# Mutating a minibinder against a CHRD domain-containing protein

The target is a CHRD domain-containing protein from a Gemmatimonadaceae bacterium.

Target sequence: MRVRLLASAAILTAVGGGFLACNDSSTAPTSTTYVATLSGANEKPNPVTTPATGTATYTLTGNTLTYTITVTGLTSNATMSHIHVGSSAVAGPIVVPYTVYAIQNGLVTTGSIDLTNPVASGANTISGDSLKVLLNNGNAYTNVHTSNFPAGEIRGQIIKQ

Starting binder sequence: MEVELNPYGERVYNNMLLMRKGGVSPEVLRDFFRLVMKYVPLSRDERRYFRALYRVIMKELLA

Co-folded model of the target and the binder:
Amino acid sequence: MRVRLLASAAILTAVGGGFLACNDSSTAPTSTTYVATLSGANEKPNPVTTPATGTATYTLTGNTLTYTITVTGLTSNATMSHIHVGSSAVAGPIVVPYTVYAIQNGLVTTGSIDLTNPVASGANTISGDSLKVLLNNGNAYTNVHTSNFPAGEIRGQIIKQ
Amino acid sequence: MEVELNPYGERVYNNMLLMRKGGVSPEVLRDFFRLVMKYVPLSRDERRYFRALYRVIMKELLA
């Protein structure tokens, strides 16, 4: 994909039709932070014995959900990571699939999701508003899969801060 | 300036535009950008492009 950044847009504050779009940034946008602490002990139906740990941090600003997932001590390379629906007692369906870096330590993934649109993994589709409810109620979790643990190595519930 | 993006660069580009549209805090964009520069395999031209794009978006968020 080829992209362009116009020099005039970098210099001028009022020029360029693309920069005249409504600035949705009000003077005080509300942000909510959520954190998941990932461990093998949290895996379902059976806990996983692993030294690995991870942290997933989410920030919701209006309809923009940003995410960062970092890990330490994975027993093999990360292959997948998701948001799933479910309480701490269950293994639930995938609703947000991530593209991940194949690593054992460091950044698994980072990015943003537009919740004005539904989130989906295959046939598992929910509205962005439904995902917000799940995040706010503690009924969603983050996991990381690895080559050694294709069903998941570490997991944690996403908890509103 | 113009640059050809690899698949990782396309993800970075789309994420930065979404953060711009969403009006995320300057801290959120800064933390995202630092992780991208540290971990994402980008070409020299892609890194130069994204530094310039970051400055444009950050200026808008701080206004």
């Amino acid at each position: 994909m080829r992209v362009r950044l116009l020099a005039s847009a970098a210099i001028l504050t009022a020029v360029g039709g693309g920069f005249l779009a409504c600035n949705d940034s009000s003077t005080a946008p509300t942000s909510t932070t959520y954190v998941a602490t990932l461990s093998g002990a949290n895996e379902k139906p059976n806990p996983v014995t692993t030294p690995a740990t991870g942290t997933a941090t989410y920030t919701l600003t209006g309809n923009t959900l940003t995410y960062t997932i970092t890990v330490t001590g994975l027993t093999s390379n990360a292959t997948m990571s998701h948001i799933h629906v479910g309480s701490s007692a269950v293994a639930g369906p995938i609703v947000v699939p991530y593209t991940v870096y194949a690593i054992q330590n460091g950044l698994v993934t980072t990015g943003s999701i537009d919740l004005t649109n539904p989130v989906a993994s295959g046939a598992n589709t929910i509205s962005g508003d439904s995902l917000k409810v799940l995040l706010n109620n503690g009924n969603a979790y983050t996991n990381v899969h690895t080559s050694n643990f294709p069903a998941g190595e570490i997991r944690g519930q996403i908890i509103k801060q | 300036m113009e640059v050809e993006l690899n698949p990782y660069g396309e993800r970075v580009y789309n994420n930065m535009l979404l953060m711009r549209k969403g009006g995320v805090s300057p801290e959120v964009l800064r933390d995202f950008f630092r992780l991208v520069m540290k971990y994402v395999p980008l070409s020299r031209d892609e890194r130069r492009y994204f530094r310039a794009l970051y400055r444009v978006i950050m200026k808008e968020l701080l206004a």

All structures and outcomes described here come from computation, and none has been checked by experiment.

1. The first candidate carries D31R and Y49W, and the predicted effect is strongly positive. The starting design has no reliable placement on the target, whereas this one does. Trp49, in the binder's third helix, lies against Val3, Arg4 and Leu5 of the target's N-terminal strand, where a broad aromatic ring can plausibly cover nonpolar surface. Arg31, in the second helix, reverses a charge but makes no lasting contact. The contacts point toward the tryptophan, although the two mutations are not tested separately. This candidate becomes the reference, the design on which further mutations are made and against which they are judged.

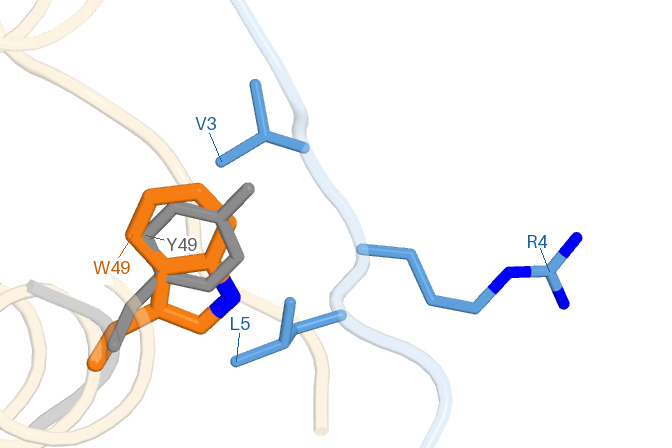
Y49W beside target Val3, Arg4 and Leu5, with the old side chain in gray, the new one in orange and target residues in blue. Each close-up shows one of several predicted models, with close polar atoms joined by dashes; the text counts only contacts that most of the models share.

2. M19F is predicted to destabilize the complex severely. In the reference, Met19 of the binder's first helix rests on target Thr66 and Ser112; with phenylalanine there, the binder has no dependable pose. Both residues are hydrophobic, so the difficulty is probably shape: a flexible methionine can adapt to the strand surface in ways a rigid ring cannot. Met19 stays.

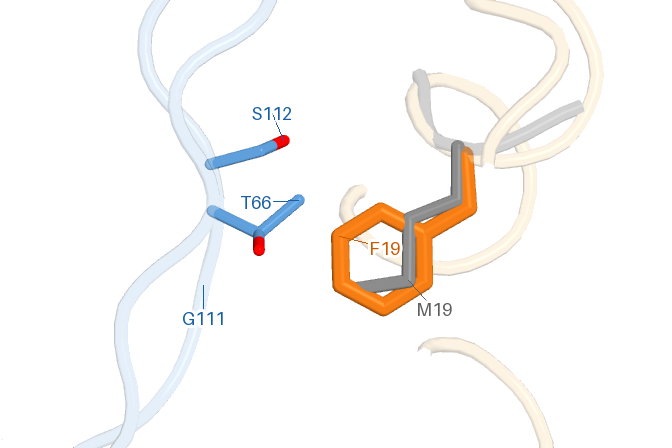
M19F with target Thr66, Gly111 and Ser112.

3. Together, L5W, E10F and G23N are expected to hurt greatly, and the binder can no longer be placed with confidence. In the reference, Leu5 of the binder's short strand forms a backbone hydrogen bond with target Met1 and packs against Met1 and Val3. Binder Glu10, in the first helix, also touches Met1 and hydrogen bonds to its backbone, while Gly23, in a loop, only grazes target Pro29 and Thr61. Two large rings may crowd the target's N-terminus, or the loop may need its glycine. The causes cannot be separated, and all three mutations are dropped.

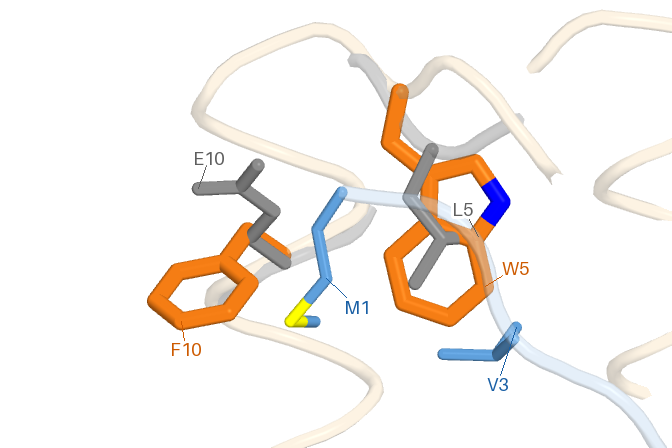
L5W and E10F laid onto the earlier design's pose, near target Met1 and Val3.

4. For N15D, the predicted effect is large and positive. Asp15, in the binder's first helix, does what the asparagine did: it packs on target Gly111 and hydrogen bonds with Ser112, involving both backbone and side-chain atoms. The unchanged contacts do not account for the gain. One possibility is that a carboxylate, of nearly the same size as the amide, accepts these hydrogen bonds more strongly. The candidate becomes the reference.

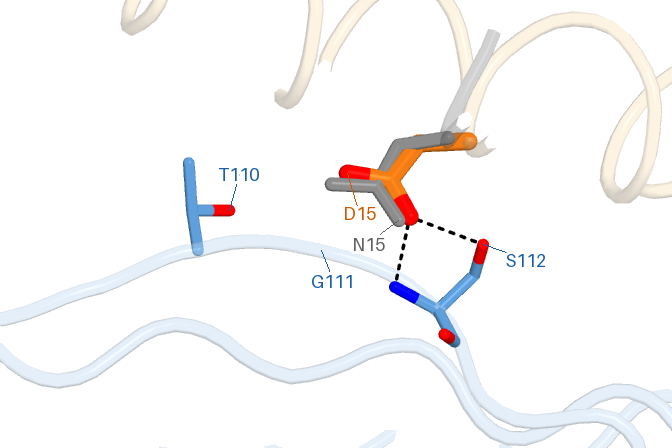
N15D with target Thr110, Gly111 and Ser112.

5. Combining Y13F with W49F leaves predicted stability essentially unchanged. In the binder's first helix, Phe13 packs on target Met1 and Val3 as the tyrosine did, and Phe49 keeps the tryptophan's contacts with Val3, Arg4 and Leu5. Ring packing seems to matter more here than the tyrosine hydroxyl or the full size of the indole. The reference retains Tyr13 and Trp49.

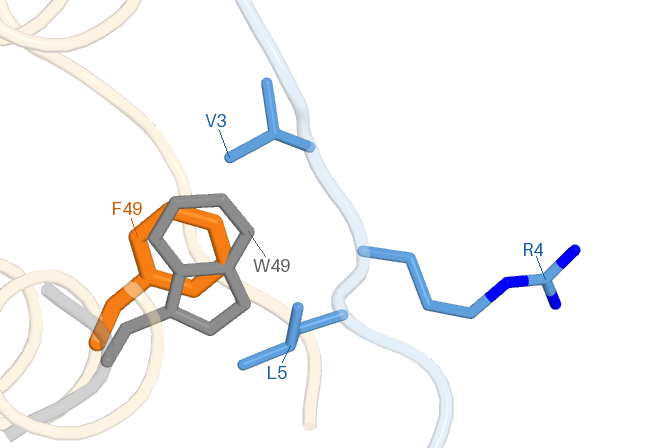
W49F against target Val3, Arg4 and Leu5.

6. The candidate with L29F, A52S and K59R is predicted to stabilize the complex. Binder positions 29, in the second helix, and 59, in the third, have no persistent target contact before or after. Ser52, also in the third helix, only brushes target Leu5, as the alanine did. The contacts leave the improvement unexplained, and no single mutation can be credited. All three pass into the new reference.

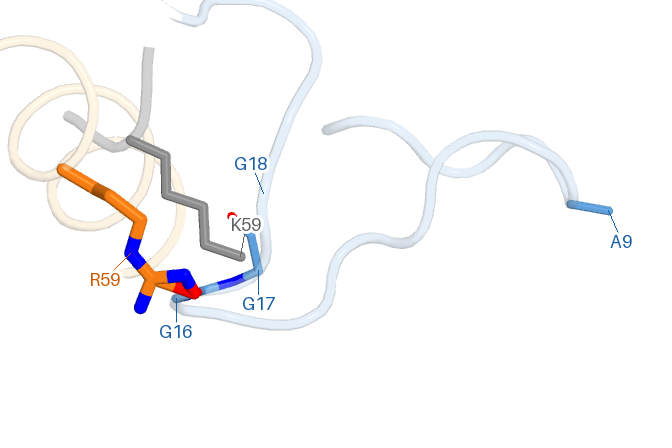
K59R with target Ala9, Gly16, Gly17 and Gly18.

7. E10R makes no appreciable difference to the prediction. Binder Arg10 still packs on target Met1 but lacks the hydrogen bond that glutamate makes to its backbone. Since the charge is reversed as well, neither that bond nor a negative charge appears essential, and the long aliphatic stem of either residue may be enough. Glu10 is kept.

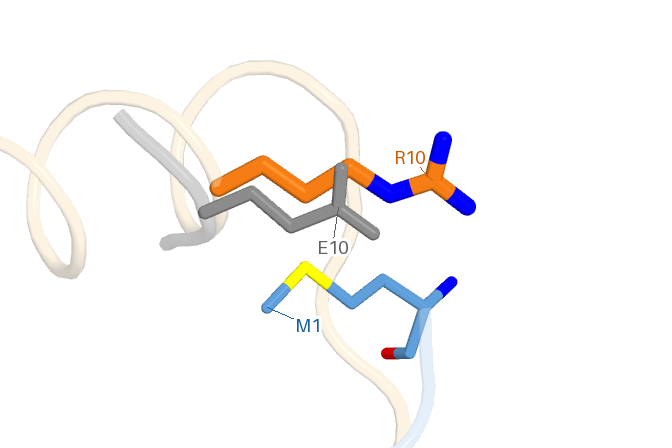
E10R next to target Met1.

8. L35Y is expected to hurt badly. Leu35, in the binder's second helix, sits against Thr68 and Leu107 on the target's strands, and the tyrosine variant yields no credible binding arrangement. A longer, rigid side chain with a polar tip probably fits poorly where a compact aliphatic one suffices. The reference is unchanged.

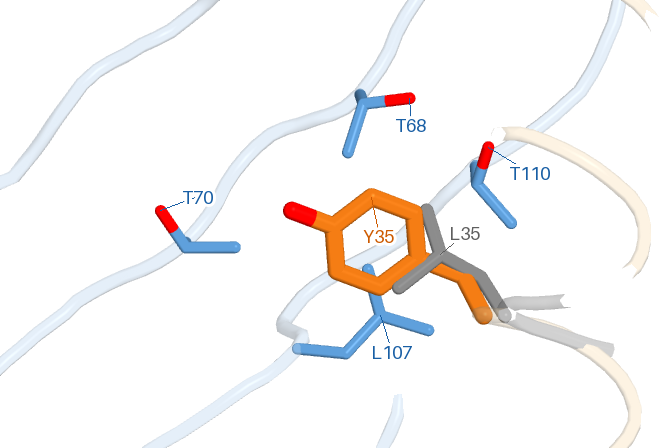
L35Y among target Thr68, Thr70, Leu107 and Thr110.

9. With L5V and E60A, the predicted effect is negative. Binder Val5 loses the leucine's packing on target Met1 and Val3 and its backbone hydrogen bond to Met1. The binder shifts, and more of the strand pairing comes apart: its Met1 no longer bonds to the backbone of target Leu5, and its Glu2 loses both packing and a salt bridge with target Arg2. Position 60, in the third helix, has no stable contact in either form. L5V is therefore the likelier cause, perhaps because leucine's particular shape holds the strands together. Neither mutation is retained.

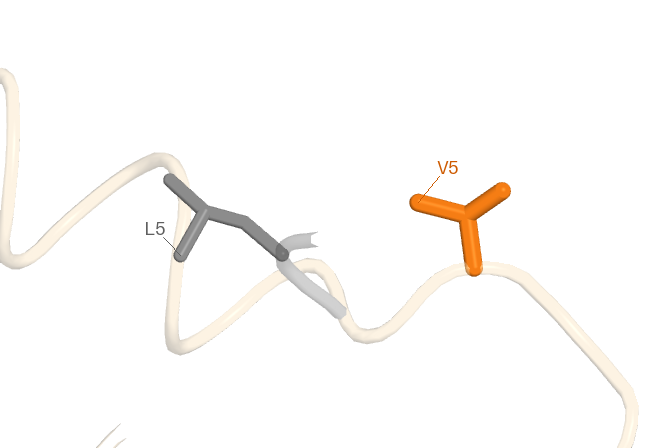
L5V with the old binder laid onto the new pose, where no target residue is close enough to be drawn.

10. D15A and R59K are jointly predicted to destabilize the complex markedly. Binder Ala15 still touches target Gly111 and keeps its own backbone hydrogen bond to Ser112, but a methyl group cannot supply the aspartate's side-chain bonds. The pose moves, and binder Phe32 loses contact with Gly111. Residue 59 stays free of steady contacts. The lost hydrogen bonds offer the more direct explanation, although the return to lysine may contribute. Asp15 and Arg59 remain.

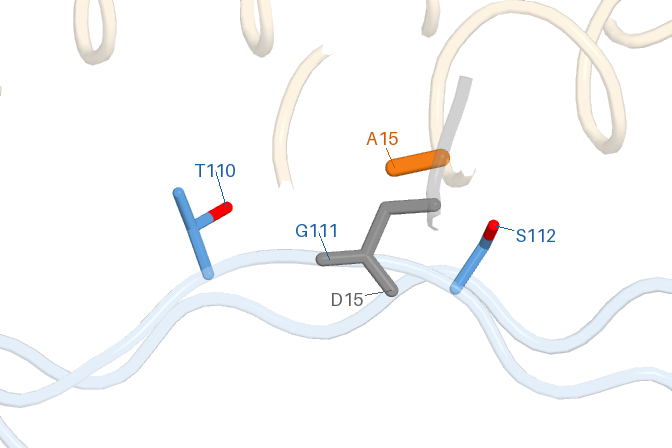
D15A with target Thr110, Gly111 and Ser112.

11. K21L has a strongly negative predicted effect. Lys21, in the binder's first helix, makes only marginal contact with target Asp114, and leucine makes no consistent contact at all. So small a change in contacts hardly explains the size of the loss. The lysine may provide longer-range attraction to the aspartate, or simply suit an exposed position better. It is kept.

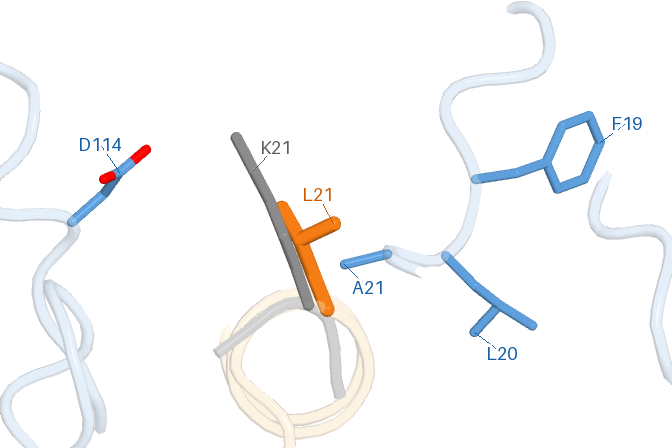
K21L near target Phe19, Leu20, Ala21 and Asp114.

12. A63L is expected neither to help nor to hurt. The binder's C-terminal alanine lightly touches target Asn23, and leucine has no regular partner. The larger hydrophobic side chain apparently finds nothing to bury against, and Ala63 stays.

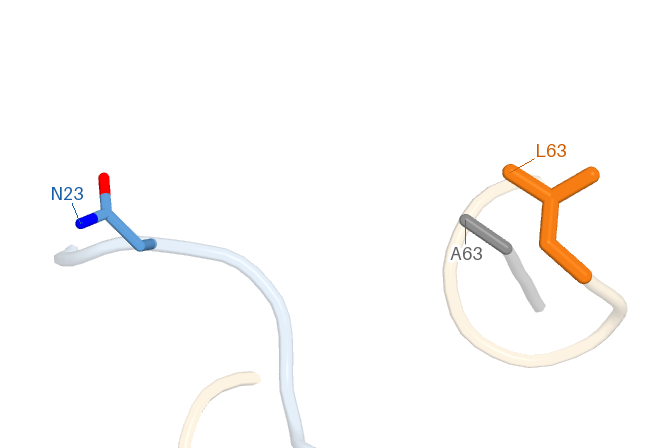
A63L near target Asn23.

13. F32H is predicted to destabilize the complex substantially. Phe32, in the binder's second helix, covers target Thr110 and Gly111. Histidine keeps the Thr110 contact and adds a hydrogen bond to it, but no longer packs on Gly111; binder Arg11 also gains a hydrogen bond to target Tyr67. Glycine leaves the strand backbone open to a flat, nonpolar ring, and the new polar bonds seem a poor exchange for that cover. The reference keeps Phe32.

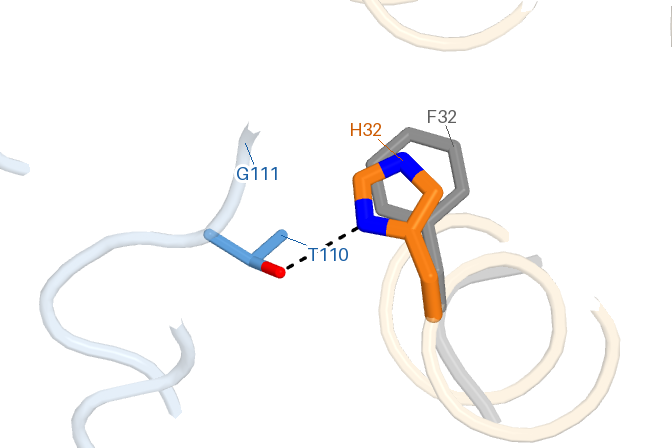
F32H against target Thr110 and Gly111.

14. The predicted effect of S52V is neutral. Binder Val52 packs on target Leu5, which serine only skims, but the closer contact brings no evident benefit. This position appears to tolerate either a small polar or a small nonpolar residue. Ser52 is retained.

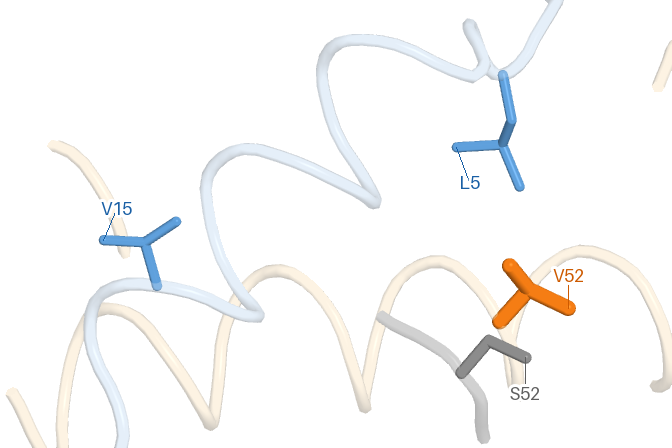
S52V with target Leu5 and Val15.

15. The combination of L5I, E10D and P41I is expected to hurt considerably, leaving no well-defined pose. It alters binder Leu5 and Glu10, which both contact target Met1, along with Pro41, a loop residue in faint contact with target Tyr101. Isoleucine branches closer to the backbone than leucine, aspartate has less reach than glutamate, and removing proline may loosen the loop. Any of these could matter, though every candidate that replaces Leu5 has fared worse. None of the three is adopted.

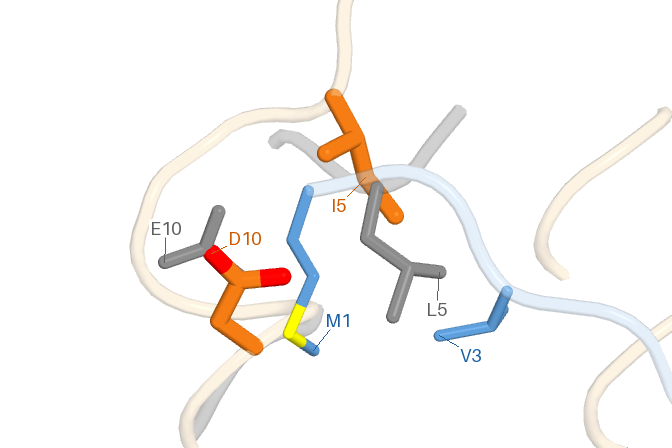
L5I and E10D laid onto the earlier design's pose, near target Met1 and Val3.

16. R20M leaves the prediction about where it was. Arg20, in the binder's first helix, grazes target Leu20, whereas methionine packs on target Ile11. The new hydrophobic contact may be too peripheral to count, and the reference stands.

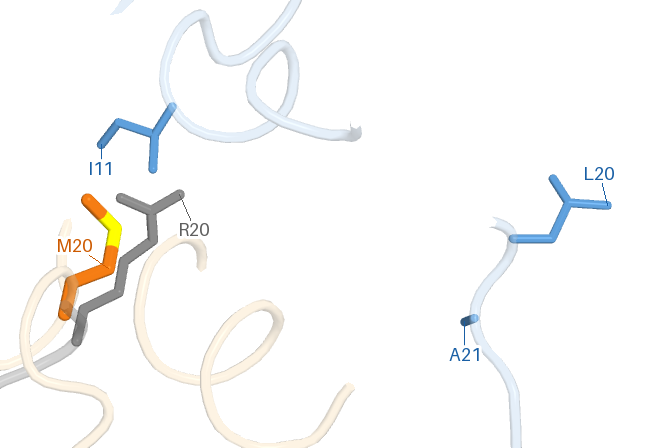
R20M with target Ile11, Leu20 and Ala21.

The best design overall is candidate 6, which carries N15D, L29F, D31R, Y49W, A52S and K59R. Its predicted binding is far better than that of the starting design, and its interface is modelled with confidence.

Final binder sequence: MEVELNPYGERVYNDMLLMRKGGVSPEVFRRFFRLVMKYVPLSRDERRWFRSLYRVIMRELLA

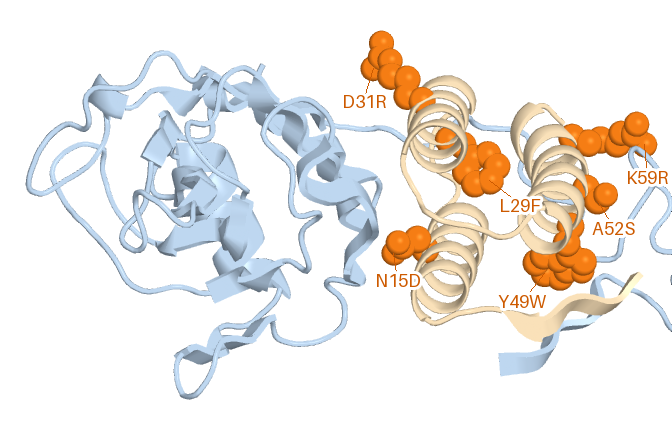
The whole final complex, with the target in pale blue, the binder in pale orange and side chains that differ from the start as orange spheres.

The predictions favor a binder that engages two regions of this target. At the target's N-terminal strand, binder residues 1 to 5 pair through the backbone, with Glu2 and Glu4 forming salt bridges to target Arg2, and Glu2 also to Arg4. Leucine is the preferred residue at binder position 5, although its replacements were all tried alongside other mutations. Aromatic rings at 13 and 49 cover the same strand, with phenylalanine an acceptable substitute at both.

On the strands around target Thr66, Thr68 and Leu107 to Ser112, the predictions favor aspartate at binder position 15 to hydrogen bond with Ser112, flexible methionine at 19, nonpolar phenylalanine at 32 over Gly111, and compact leucine at 35. They argue against phenylalanine at 19, tyrosine at 35, histidine at 32, the loss of side-chain hydrogen bonding at 15, and leucine in place of Lys21. Binder positions 10, 20, 52 and 63 each tolerate a quite different side chain, and added hydrophobicity at the last three brings no predicted gain.